Researcher: The target is an ANTAR domain-containing protein from Rathayibacter, possibly just one domain of it: MFVAWVASLPDVTDEEASVLQAVGFLSASLRISADLAFVALRTEADTTGLDLAAVAREVLTHRRSIAAPRPEGCPCA

The starting design is a minibinder of 94 residues: PIIRIKIAKEDRRIYVKIEPEELSPEELDDVLSALGLIGRFARSRPGVEISMLQPSPGTLTHKIKVDDEEDVDEILEEIVDLVRPLGRVEIKFL

The predicted pose of the binder on its target:
């Protein structure tokens, strides 16, 4: 019934799901907006040379911590 | 509550449907918070697989597959405990 209905829905890719989950976790844990959390995640990927999804999985599996972000190049806002 | 979290269990699968009351930016942030907490729990736990479905804009469902049938109730309780403190959520079991 409900399970059959859900199973018939289109899937989000695992990479997309990992990124969304990491963004949501960072937003909740750091008490920041999803936009800032996404910037933080992307900045970490750029700094480490890892894929965005790879960084997201590390955050989700307790292998990486990300501090509250200040967007690069704009310390005022 | 700003968002509704509907939970269904069938066999060794747990479905968590997260529905905002409106498609507002504030509710989407709450949806993402719930998704992130559940996602981190499931992805760090051995014996649990998770995927995500988006049946409509702003509505996301976690599909959680549990390897051992005897763990299903424990995992369901842990998921509920993760989202209950959000404070702006209503949890319903289907």
């Amino acid at each position: 019934m409900f399970v059959a209905w859900v199973a018939s829905l289109p899937d989000v890719t695992d990479e997309e799901a990992s990124v969304l989950q990491a963004v949501g976790f960072l937003s909740a844990s750091l008490r920041i907006s999803a936009d800032l959390a996404f910037v933080a995640l992307r900045t970490e990927a750029d700094t480490t040379g890892l894929d965005l999804a790879a960084v997201a999985r590390e955050v989700l599996t307790h292998r990486r911590s990300i501090a509250a972000p200040r967007p690069e190049g704009c310390p005022c806002a | 509550p700003i968002i509704r979290i509907k939970i269904a269990k069938e066999d060794r699968r747990i479905y968590v449907k997260i529905e905002p009351e409106e498609l507002s930016p504030e509710e989407l942030d709450d949806v993402l918070s719930a998704l992130g907490l559940i996602g981190r729990f499931a992805r760090s736990r051995p014996g649990v697989e998770i995927s995500m479905l988006q049946p409509s804009p702003g509505t996301l469902t976690h599909k959680i597959k549990v390897d051992d049938e005897e763990d299903v109730d424990e995992i369901l309780e842990e998921i509920v405990d993760l989202v209950r403190p959000l404070g702006r959520v209503e949890i319903k079991f289907l």

Where do they meet?

Modeller: The binder's first helix lies against target Leu20, Gln21, Phe25 and Leu60 and reaches Asp14 and His62. Its strands cover target Phe2, Val3 and Val6, and the third runs beside the target loop from Leu9 to Val12. All structures and outcomes here are computed, so experiments might show otherwise.

Researcher: Call the best design so far the baseline. The first trial puts leucine in place of Arg40, a first-helix residue that rests against target Phe25, Leu60 and His62 and hydrogen-bonds to His62 and the Val59 backbone. Is complex formation favoured or disfavoured?

Modeller: Strongly disfavoured, in the prediction, and no reliable bound arrangement emerges. Leucine is shorter and its side chain cannot donate hydrogen bonds, so hydrophobic contact alone is probably not enough here.

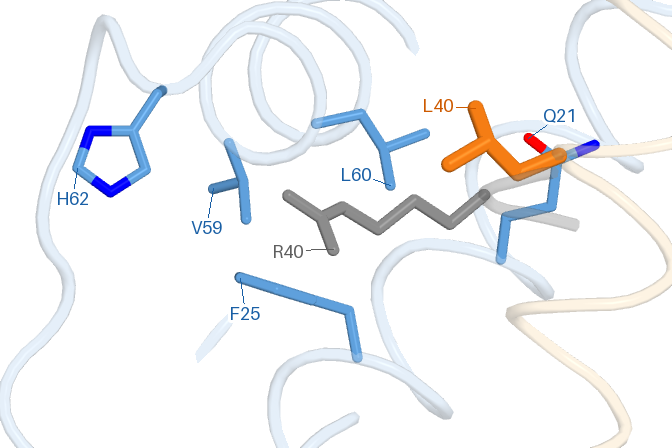
Leucine (orange) in place of binder Arg40 (gray), with target residues including Phe25, Leu60 and His62 in blue. The close-ups each come from a single predicted structure, whose polar contacts are dashed; the text follows the consensus of the predictions, so the two can differ.

Researcher: On the third strand, binder Met52 pairs its backbone with target Val12 and touches Val12, Ala17, Leu20 and Gln21. Would you expect threonine in place of Met52 to loosen the hold?

Modeller: No, the predicted hold is about the same, and methionine stays. Threonine touches target Val12 and hydrogen-bonds to Gln21, while binder Asp29 gains a bond to the target's Ala34 backbone. These may offset the lost pairing and packing.

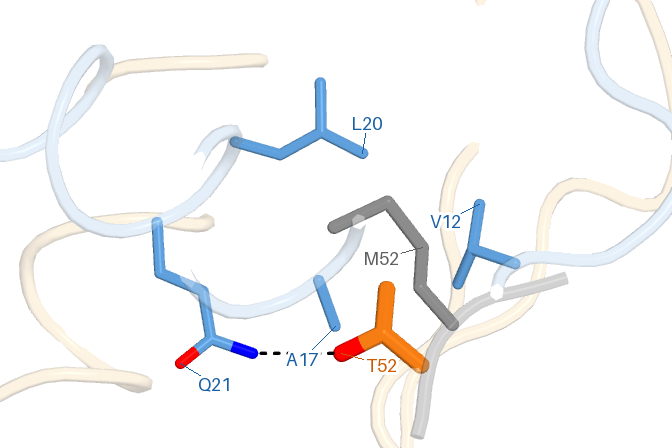
Threonine in place of Met52, beside target Val12, Ala17, Leu20 and Gln21.

Researcher: Gly36, in the binder's first helix, only grazes target Gln21, Gly24, Phe25 and Leu60. A variant with histidine in place of Gly36 binds about as well as the baseline: true or false?

Modeller: False; it is predicted to bind far worse, with no dependable placement on the target. The helices probably approach too closely here to admit a ring.

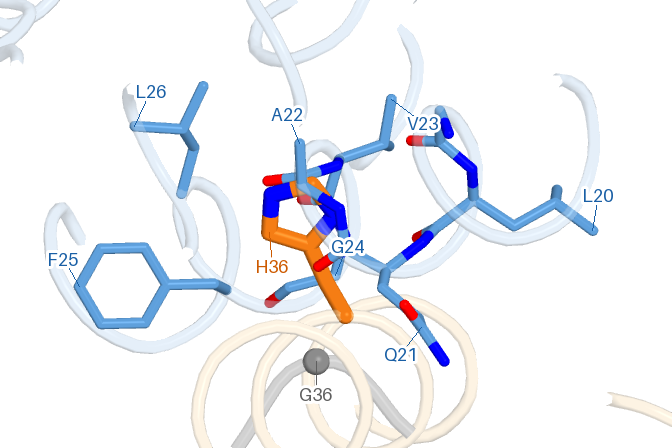
Histidine in place of Gly36, overlaid on the earlier pose near target Gln21, Gly24 and Phe25.

Researcher: Back to binder Arg40 and its contacts with target Phe25, Val59, Leu60 and His62. Does aspartate in place of Arg40 favour binding or disfavour it?

Modeller: It heavily disfavours predicted binding, leaving the complex uncertain. Aspartate is short, negative and unable to donate to a backbone carbonyl. As with leucine, the loss of arginine's reach and donor groups is the likely cost.

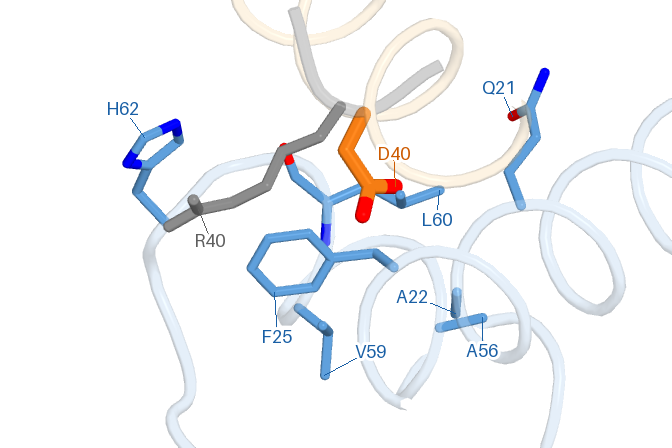
Aspartate in place of Arg40, overlaid on the earlier pose near target Phe25, Val59, Leu60 and His62.

Researcher: Binder Leu53, on the third strand, lies against target Val6 and Asp11. How should valine in place of Leu53 rank against the baseline?

Modeller: Above it in predicted binding, so this becomes the baseline. Valine only brushes target Val6 and the loop from Leu9 to Val12. Elsewhere, binder Asp29 bonds to the target's Ala34 backbone, and binder Ser33 meets target Ala28. A smaller side chain well suited to strands may let the whole binder settle better.

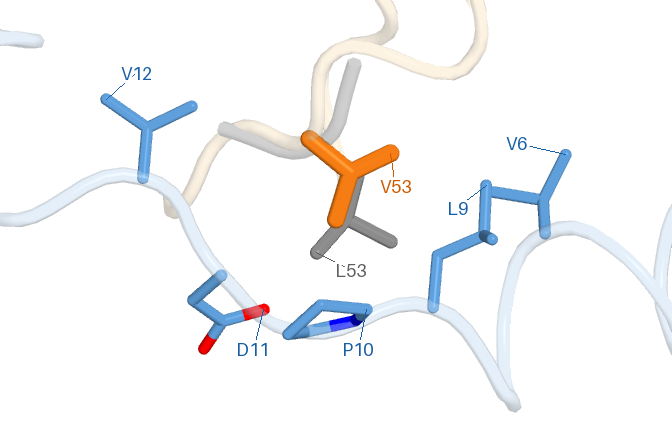
Valine in place of Leu53, with target Val6 and Leu9 through Val12.

Researcher: Ile50, on the same strand, makes only glancing contact with target Gln21. Would one anticipate weaker binding with glycine in place of Ile50?

Modeller: Yes, much weaker binding is anticipated, and no trustworthy pose results. So slight a contact doesn't explain that. Glycine may destabilise the strand or leave a cavity within the binder.

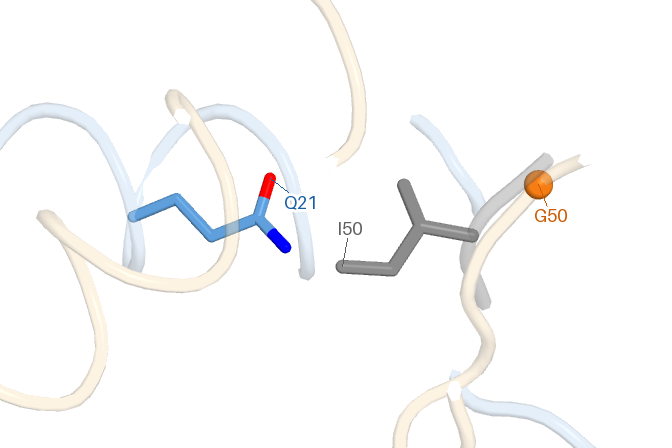
Glycine in place of Ile50, overlaid on the earlier pose beside target Gln21.

Researcher: Arg43, in the binder's first helix, forms a salt bridge with target Asp14, hydrogen-bonds to Gln21 and leans on Leu60. Is complex formation favoured or disfavoured by tyrosine in place of Arg43?

Modeller: The prediction has it strongly disfavoured, without a well-defined complex. Tyrosine is neutral, so it presumably leaves target Asp14 without its charged partner.

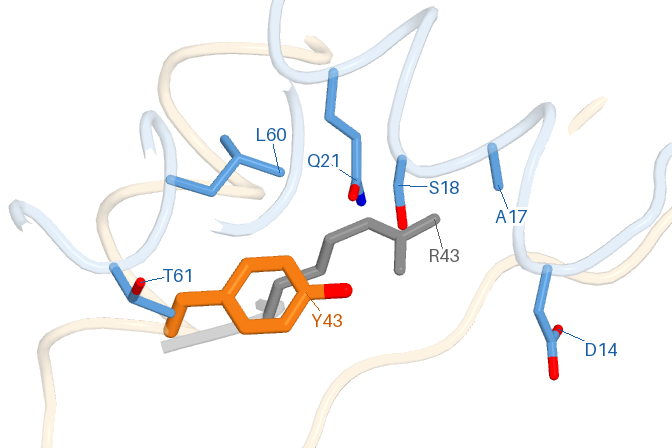
Tyrosine in place of Arg43, with target Asp14, Ser18, Gln21 and Leu60.

Researcher: Leu37, in the same helix, sits against target Phe25 and Ala28. Would you expect tyrosine in place of Leu37 to loosen the hold?

Modeller: Yes, the modelled hold loosens. Tyrosine touches the same residues, but binder Asp29 and Ser33 lose their contacts with target Ala34 and Ala28. The larger ring may prop that end of the helix away.

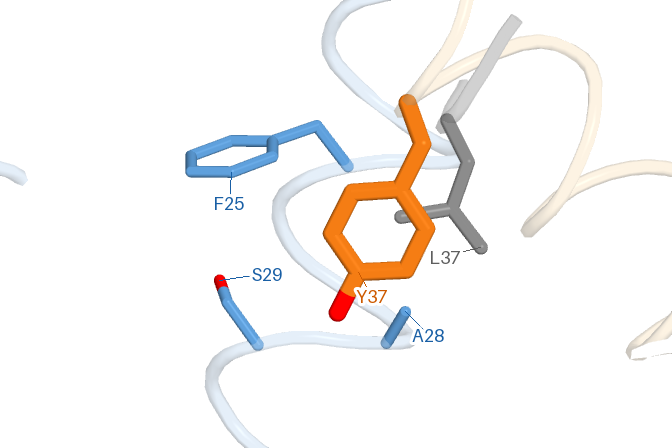
Tyrosine in place of Leu37, near target Phe25, Ala28 and Ser29.

Researcher: Binder Thr61, on the fourth strand, hardly reaches target Val6 in the baseline. Isoleucine in place of Thr61 leaves binding about equal: true or false?

Modeller: False; it is predicted to bind better, and joins Val53 in the baseline. Isoleucine nestles against target Phe2, Trp5 and Val6. Binder Arg43 also gains packing against target Gln21, while binder Met52 loses its packing against target Val12. Isoleucine keeps threonine's strand-friendly branching and adds nonpolar surface, which probably suits this hydrophobic patch.

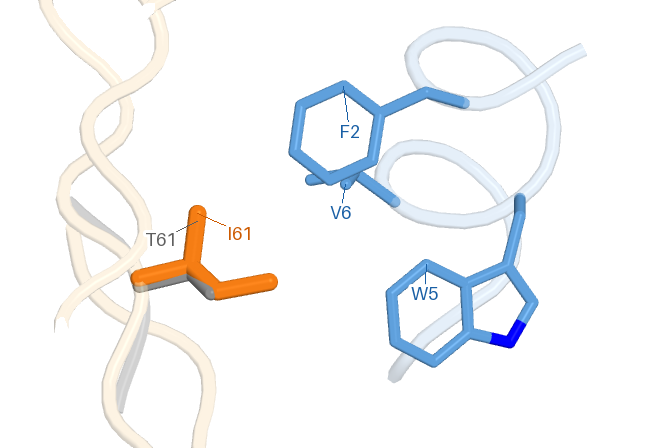
Isoleucine in place of binder Thr61, with target Phe2, Trp5 and Val6.

Researcher: This trial combines asparagine in place of Arg40 with phenylalanine in place of Arg43. The first arginine engages target Phe25, Val59, Leu60 and His62, and the second Asp14, Ser18, Gln21 and Leu60. Does the pair favour binding or disfavour it?

Modeller: It greatly disfavours computed binding, and the binder has no secure placement. Losing both long, positive side chains likely dismantles their polar network, though neither change's share can be separated.

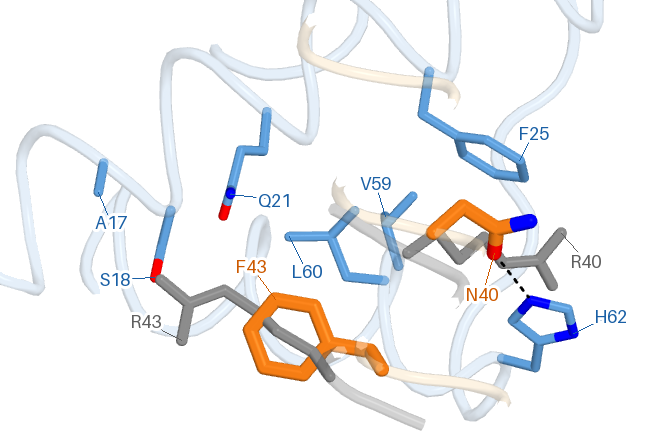
Asparagine in place of Arg40 and phenylalanine in place of Arg43, near target Gln21, Phe25, Leu60 and His62.

Researcher: Take glutamate in place of Leu32 with isoleucine in place of Val53. Leu32, in the first helix, skims target Leu20, Gly24 and Ala34, while Val53 touches target Leu9 and Asp11. Where does this variant rank?

Modeller: Far below the baseline in predicted binding, with no reliable contacts to describe. A charge beside nonpolar residues may be costly, or isoleucine may crowd the target loop. This trial cannot distinguish them.

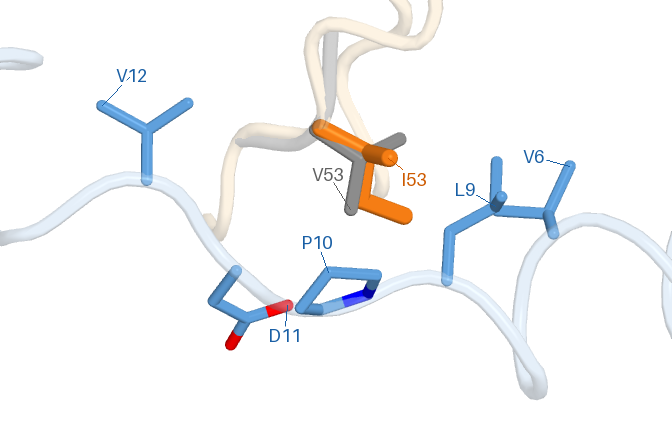
Isoleucine in place of Val53, overlaid on the earlier pose near target Val6, Leu9 and Asp11.

Researcher: Binder Gly36 still lightly touches target Gln21, Gly24 and Phe25. Would one anticipate weaker binding with threonine in place of Gly36?

Modeller: Yes, far weaker binding is expected, and the bound arrangement is unresolved. Threonine is smaller than histidine, so even a modest branched side chain seems too much for this gap.

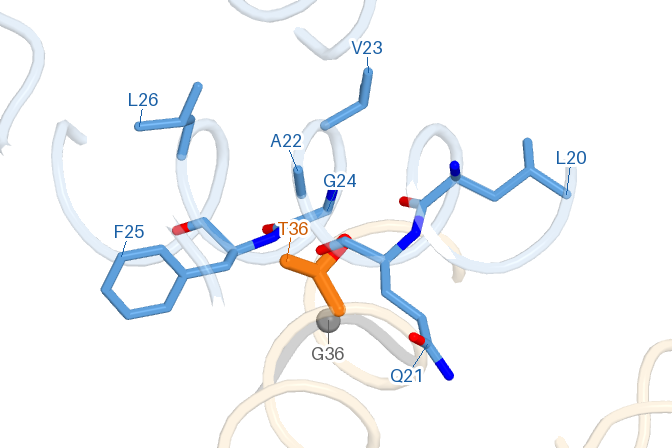
Threonine in place of Gly36, overlaid on the earlier pose along target Leu20 through Leu26.

Researcher: Glu10, on the binder's first strand, touches target Val3. Is complex formation favoured or disfavoured by lysine in place of Glu10?

Modeller: Neither, by the prediction, so glutamate stays. Lysine makes no lasting target contact. Binder Lys6 takes over from Ala8 and Lys17 against target Phe2, binder Met52 regains packing on target Val12, and binder Arg43 loses it on target Gln21. These shifts may cancel, and the charge at this position seems to matter little.

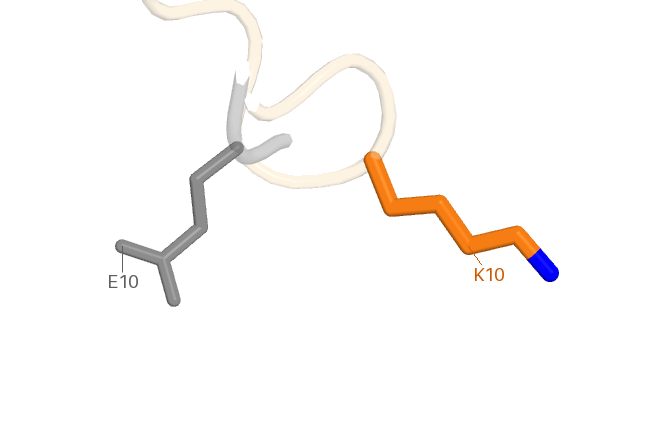
Lysine in place of Glu10, with the old binder overlaid on the new pose and no target residue near enough to draw.

Researcher: Now consider asparagine in place of Tyr15 with tyrosine in place of Arg43. Tyr15, on the second strand, covers target Phe2, Val3 and Val6, while Arg43 meets target Asp14, Ser18, Gln21 and Leu60. Would you expect a looser hold?

Modeller: Yes, the predicted hold is far looser. Asn15 has no steady partner, and Tyr43 keeps target Gln21 and Leu60 but loses Asp14 and Ser18. Contacts around target Phe2 and Val3 rearrange, and binder Met52 trades its backbone bond to target Val12 for packing. Tyr43 was already damaging alone, so the cost of Asn15 is unclear.

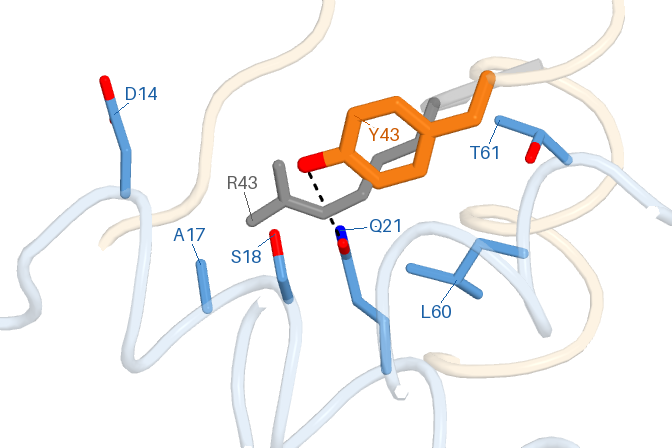
Tyrosine in place of Arg43, beside target Asp14, Ser18, Gln21 and Leu60.

Researcher: In the first helix, binder Leu35 rests on target Leu20, and binder Gly36 grazes target Gln21, Gly24 and Phe25. Asparagine in place of Leu35 with tyrosine in place of Gly36 matches the baseline: true or false?

Modeller: False; computed binding is far worse, with no convincing pose. Crowding by tyrosine would agree with the other Gly36 changes, although losing leucine's hydrophobic contact may also contribute.

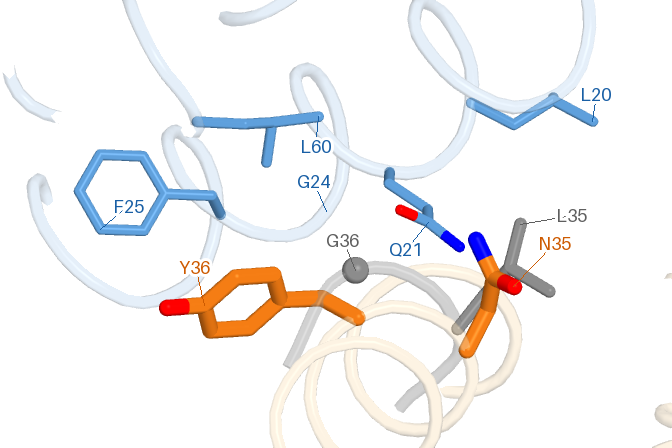
Asparagine in place of Leu35 and tyrosine in place of Gly36, near target Leu20, Gln21, Gly24 and Phe25.

Researcher: Binder Met52 now touches target Ala17 and Gln21 and retains its backbone bond with Val12. Does isoleucine in place of Met52 favour binding or disfavour it?

Modeller: It disfavours modelled binding. Isoleucine keeps those contacts and adds packing on target Val12, but binder Ser33 and Leu94 part from target Ala28 and Phe2. The local contacts don't explain the drop, nor does branching alone, since threonine was tolerated on an earlier baseline. The binder may sit a little differently.

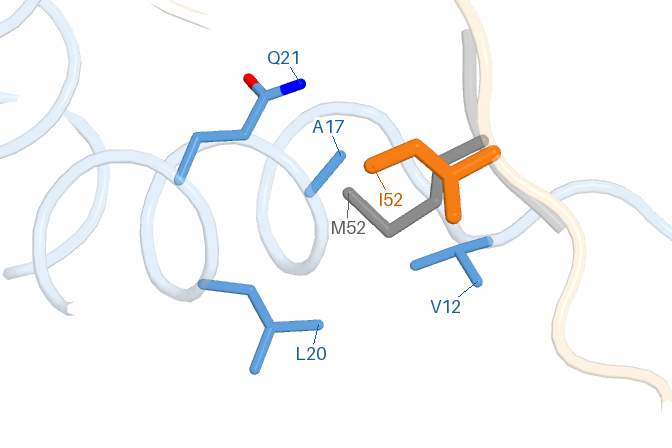
Isoleucine in place of Met52, with target Val12, Ala17, Leu20 and Gln21.

Researcher: Binder Leu37 currently rests against target Ala28. How should glutamine in place of Leu37 rank?

Modeller: Far below the baseline for predicted binding, and its position on the target is uncertain. Taken with the tyrosine result, this suggests a need for a nonpolar side chain of moderate size.

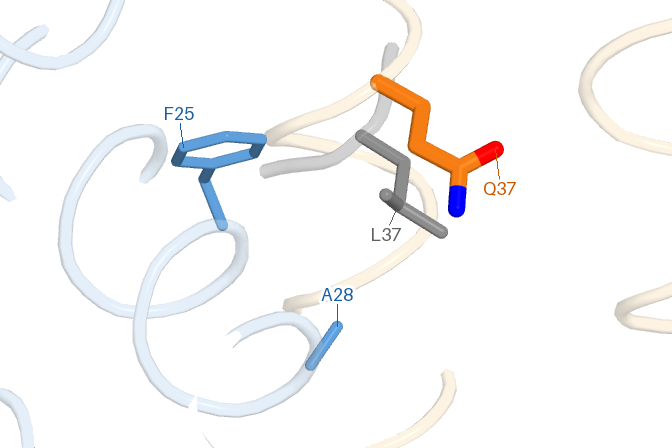
Glutamine in place of Leu37, beside target Phe25 and Ala28.

Researcher: In the binder's first helix, Ser33 touches target Ala28, and Ser44 just brushes target Leu60, Thr61 and His62. Would one anticipate weaker binding with arginine in place of Ser33 and asparagine in place of Ser44?

Modeller: No, better binding is anticipated, and both enter the baseline. Arg33 lies against target Ser27 and Ala28, hydrogen-bonding to Ser27 and the Ile32 backbone. Asn44 bonds to the target's Leu60 backbone and to its His62, against which it also packs. Binder Arg43 and Val53 lose packing on target Gln21 and Asp11, respectively. The longer side chains probably reach partners that serine cannot, but neither change can be credited alone.

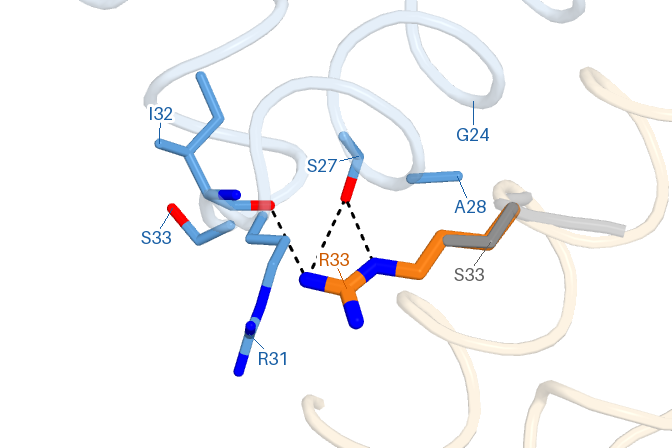
Arginine in place of binder Ser33, near target Ser27, Ala28 and Ile32.

Researcher: On this baseline, binder Arg43 still bridges to target Asp14, bonds to Ser18 and Gln21 and touches Leu60. Is complex formation favoured or disfavoured by tyrosine in place of Arg43 here?

Modeller: Disfavoured, the prediction says. Tyrosine retains target Gln21 and Leu60 but loses the salt bridge and the Ser18 bond, and binder Ala8, Glu10 and Lys17 lose contact with target Phe2 and Val3. The penalty is smaller than before, perhaps because the contacts added by Arg33 and Asn44 help hold the helix.

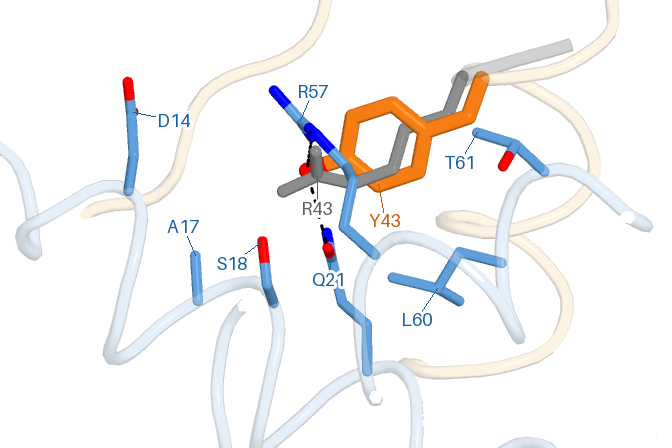
Tyrosine in place of Arg43, with target Asp14, Ser18, Gln21, Arg57 and Leu60.

Researcher: Which design ranks highest overall?

Modeller: The one carrying Arg33, Asn44, Val53 and Ile61. It is predicted to bind far better than the start, with a confidently modelled interface. Its sequence is: PIIRIKIAKEDRRIYVKIEPEELSPEELDDVLRALGLIGRFARNRPGVEISMVQPSPGTLIHKIKVDDEEDVDEILEEIVDLVRPLGRVEIKFL

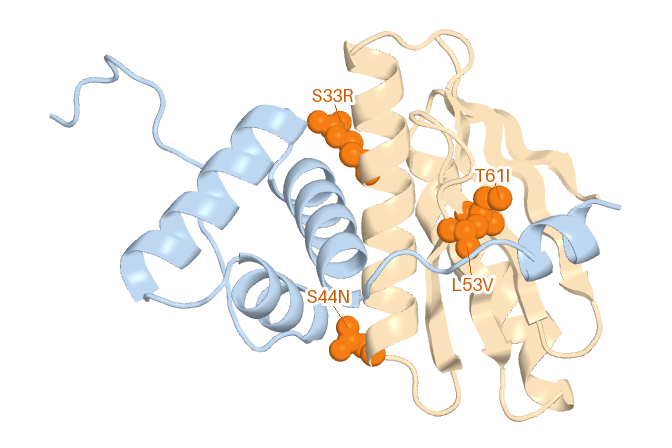
The final complex, with the target pale blue, the binder pale orange and side chains that differ from the start as orange spheres.

Researcher: What does this target want from a binder?

Modeller: The predictions favour a closely fitting helix with glycine at binder position 36 and a medium-sized hydrophobic residue such as leucine at 37. They favour long, positive hydrogen-bond donors at 40 and 43, with one arginine against target Phe25, Leu60 and His62 and the other reaching Asp14, Ser18 and Gln21. Binder Arg33 and Asn44, as a pair, extend the hydrogen bonding in both directions.

On the binder's sheet, they favour isoleucine at 61 against target Phe2, Trp5 and Val6, a compact valine at 53 beside the target loop, and keeping Ile50, probably for structural support. Position 52 accepts methionine or threonine better than isoleucine, and position 10 takes either glutamate or lysine. They count against added bulk at 36, tyrosine or glutamine at 37, glycine at 50, and giving up the arginine at either 40 or 43.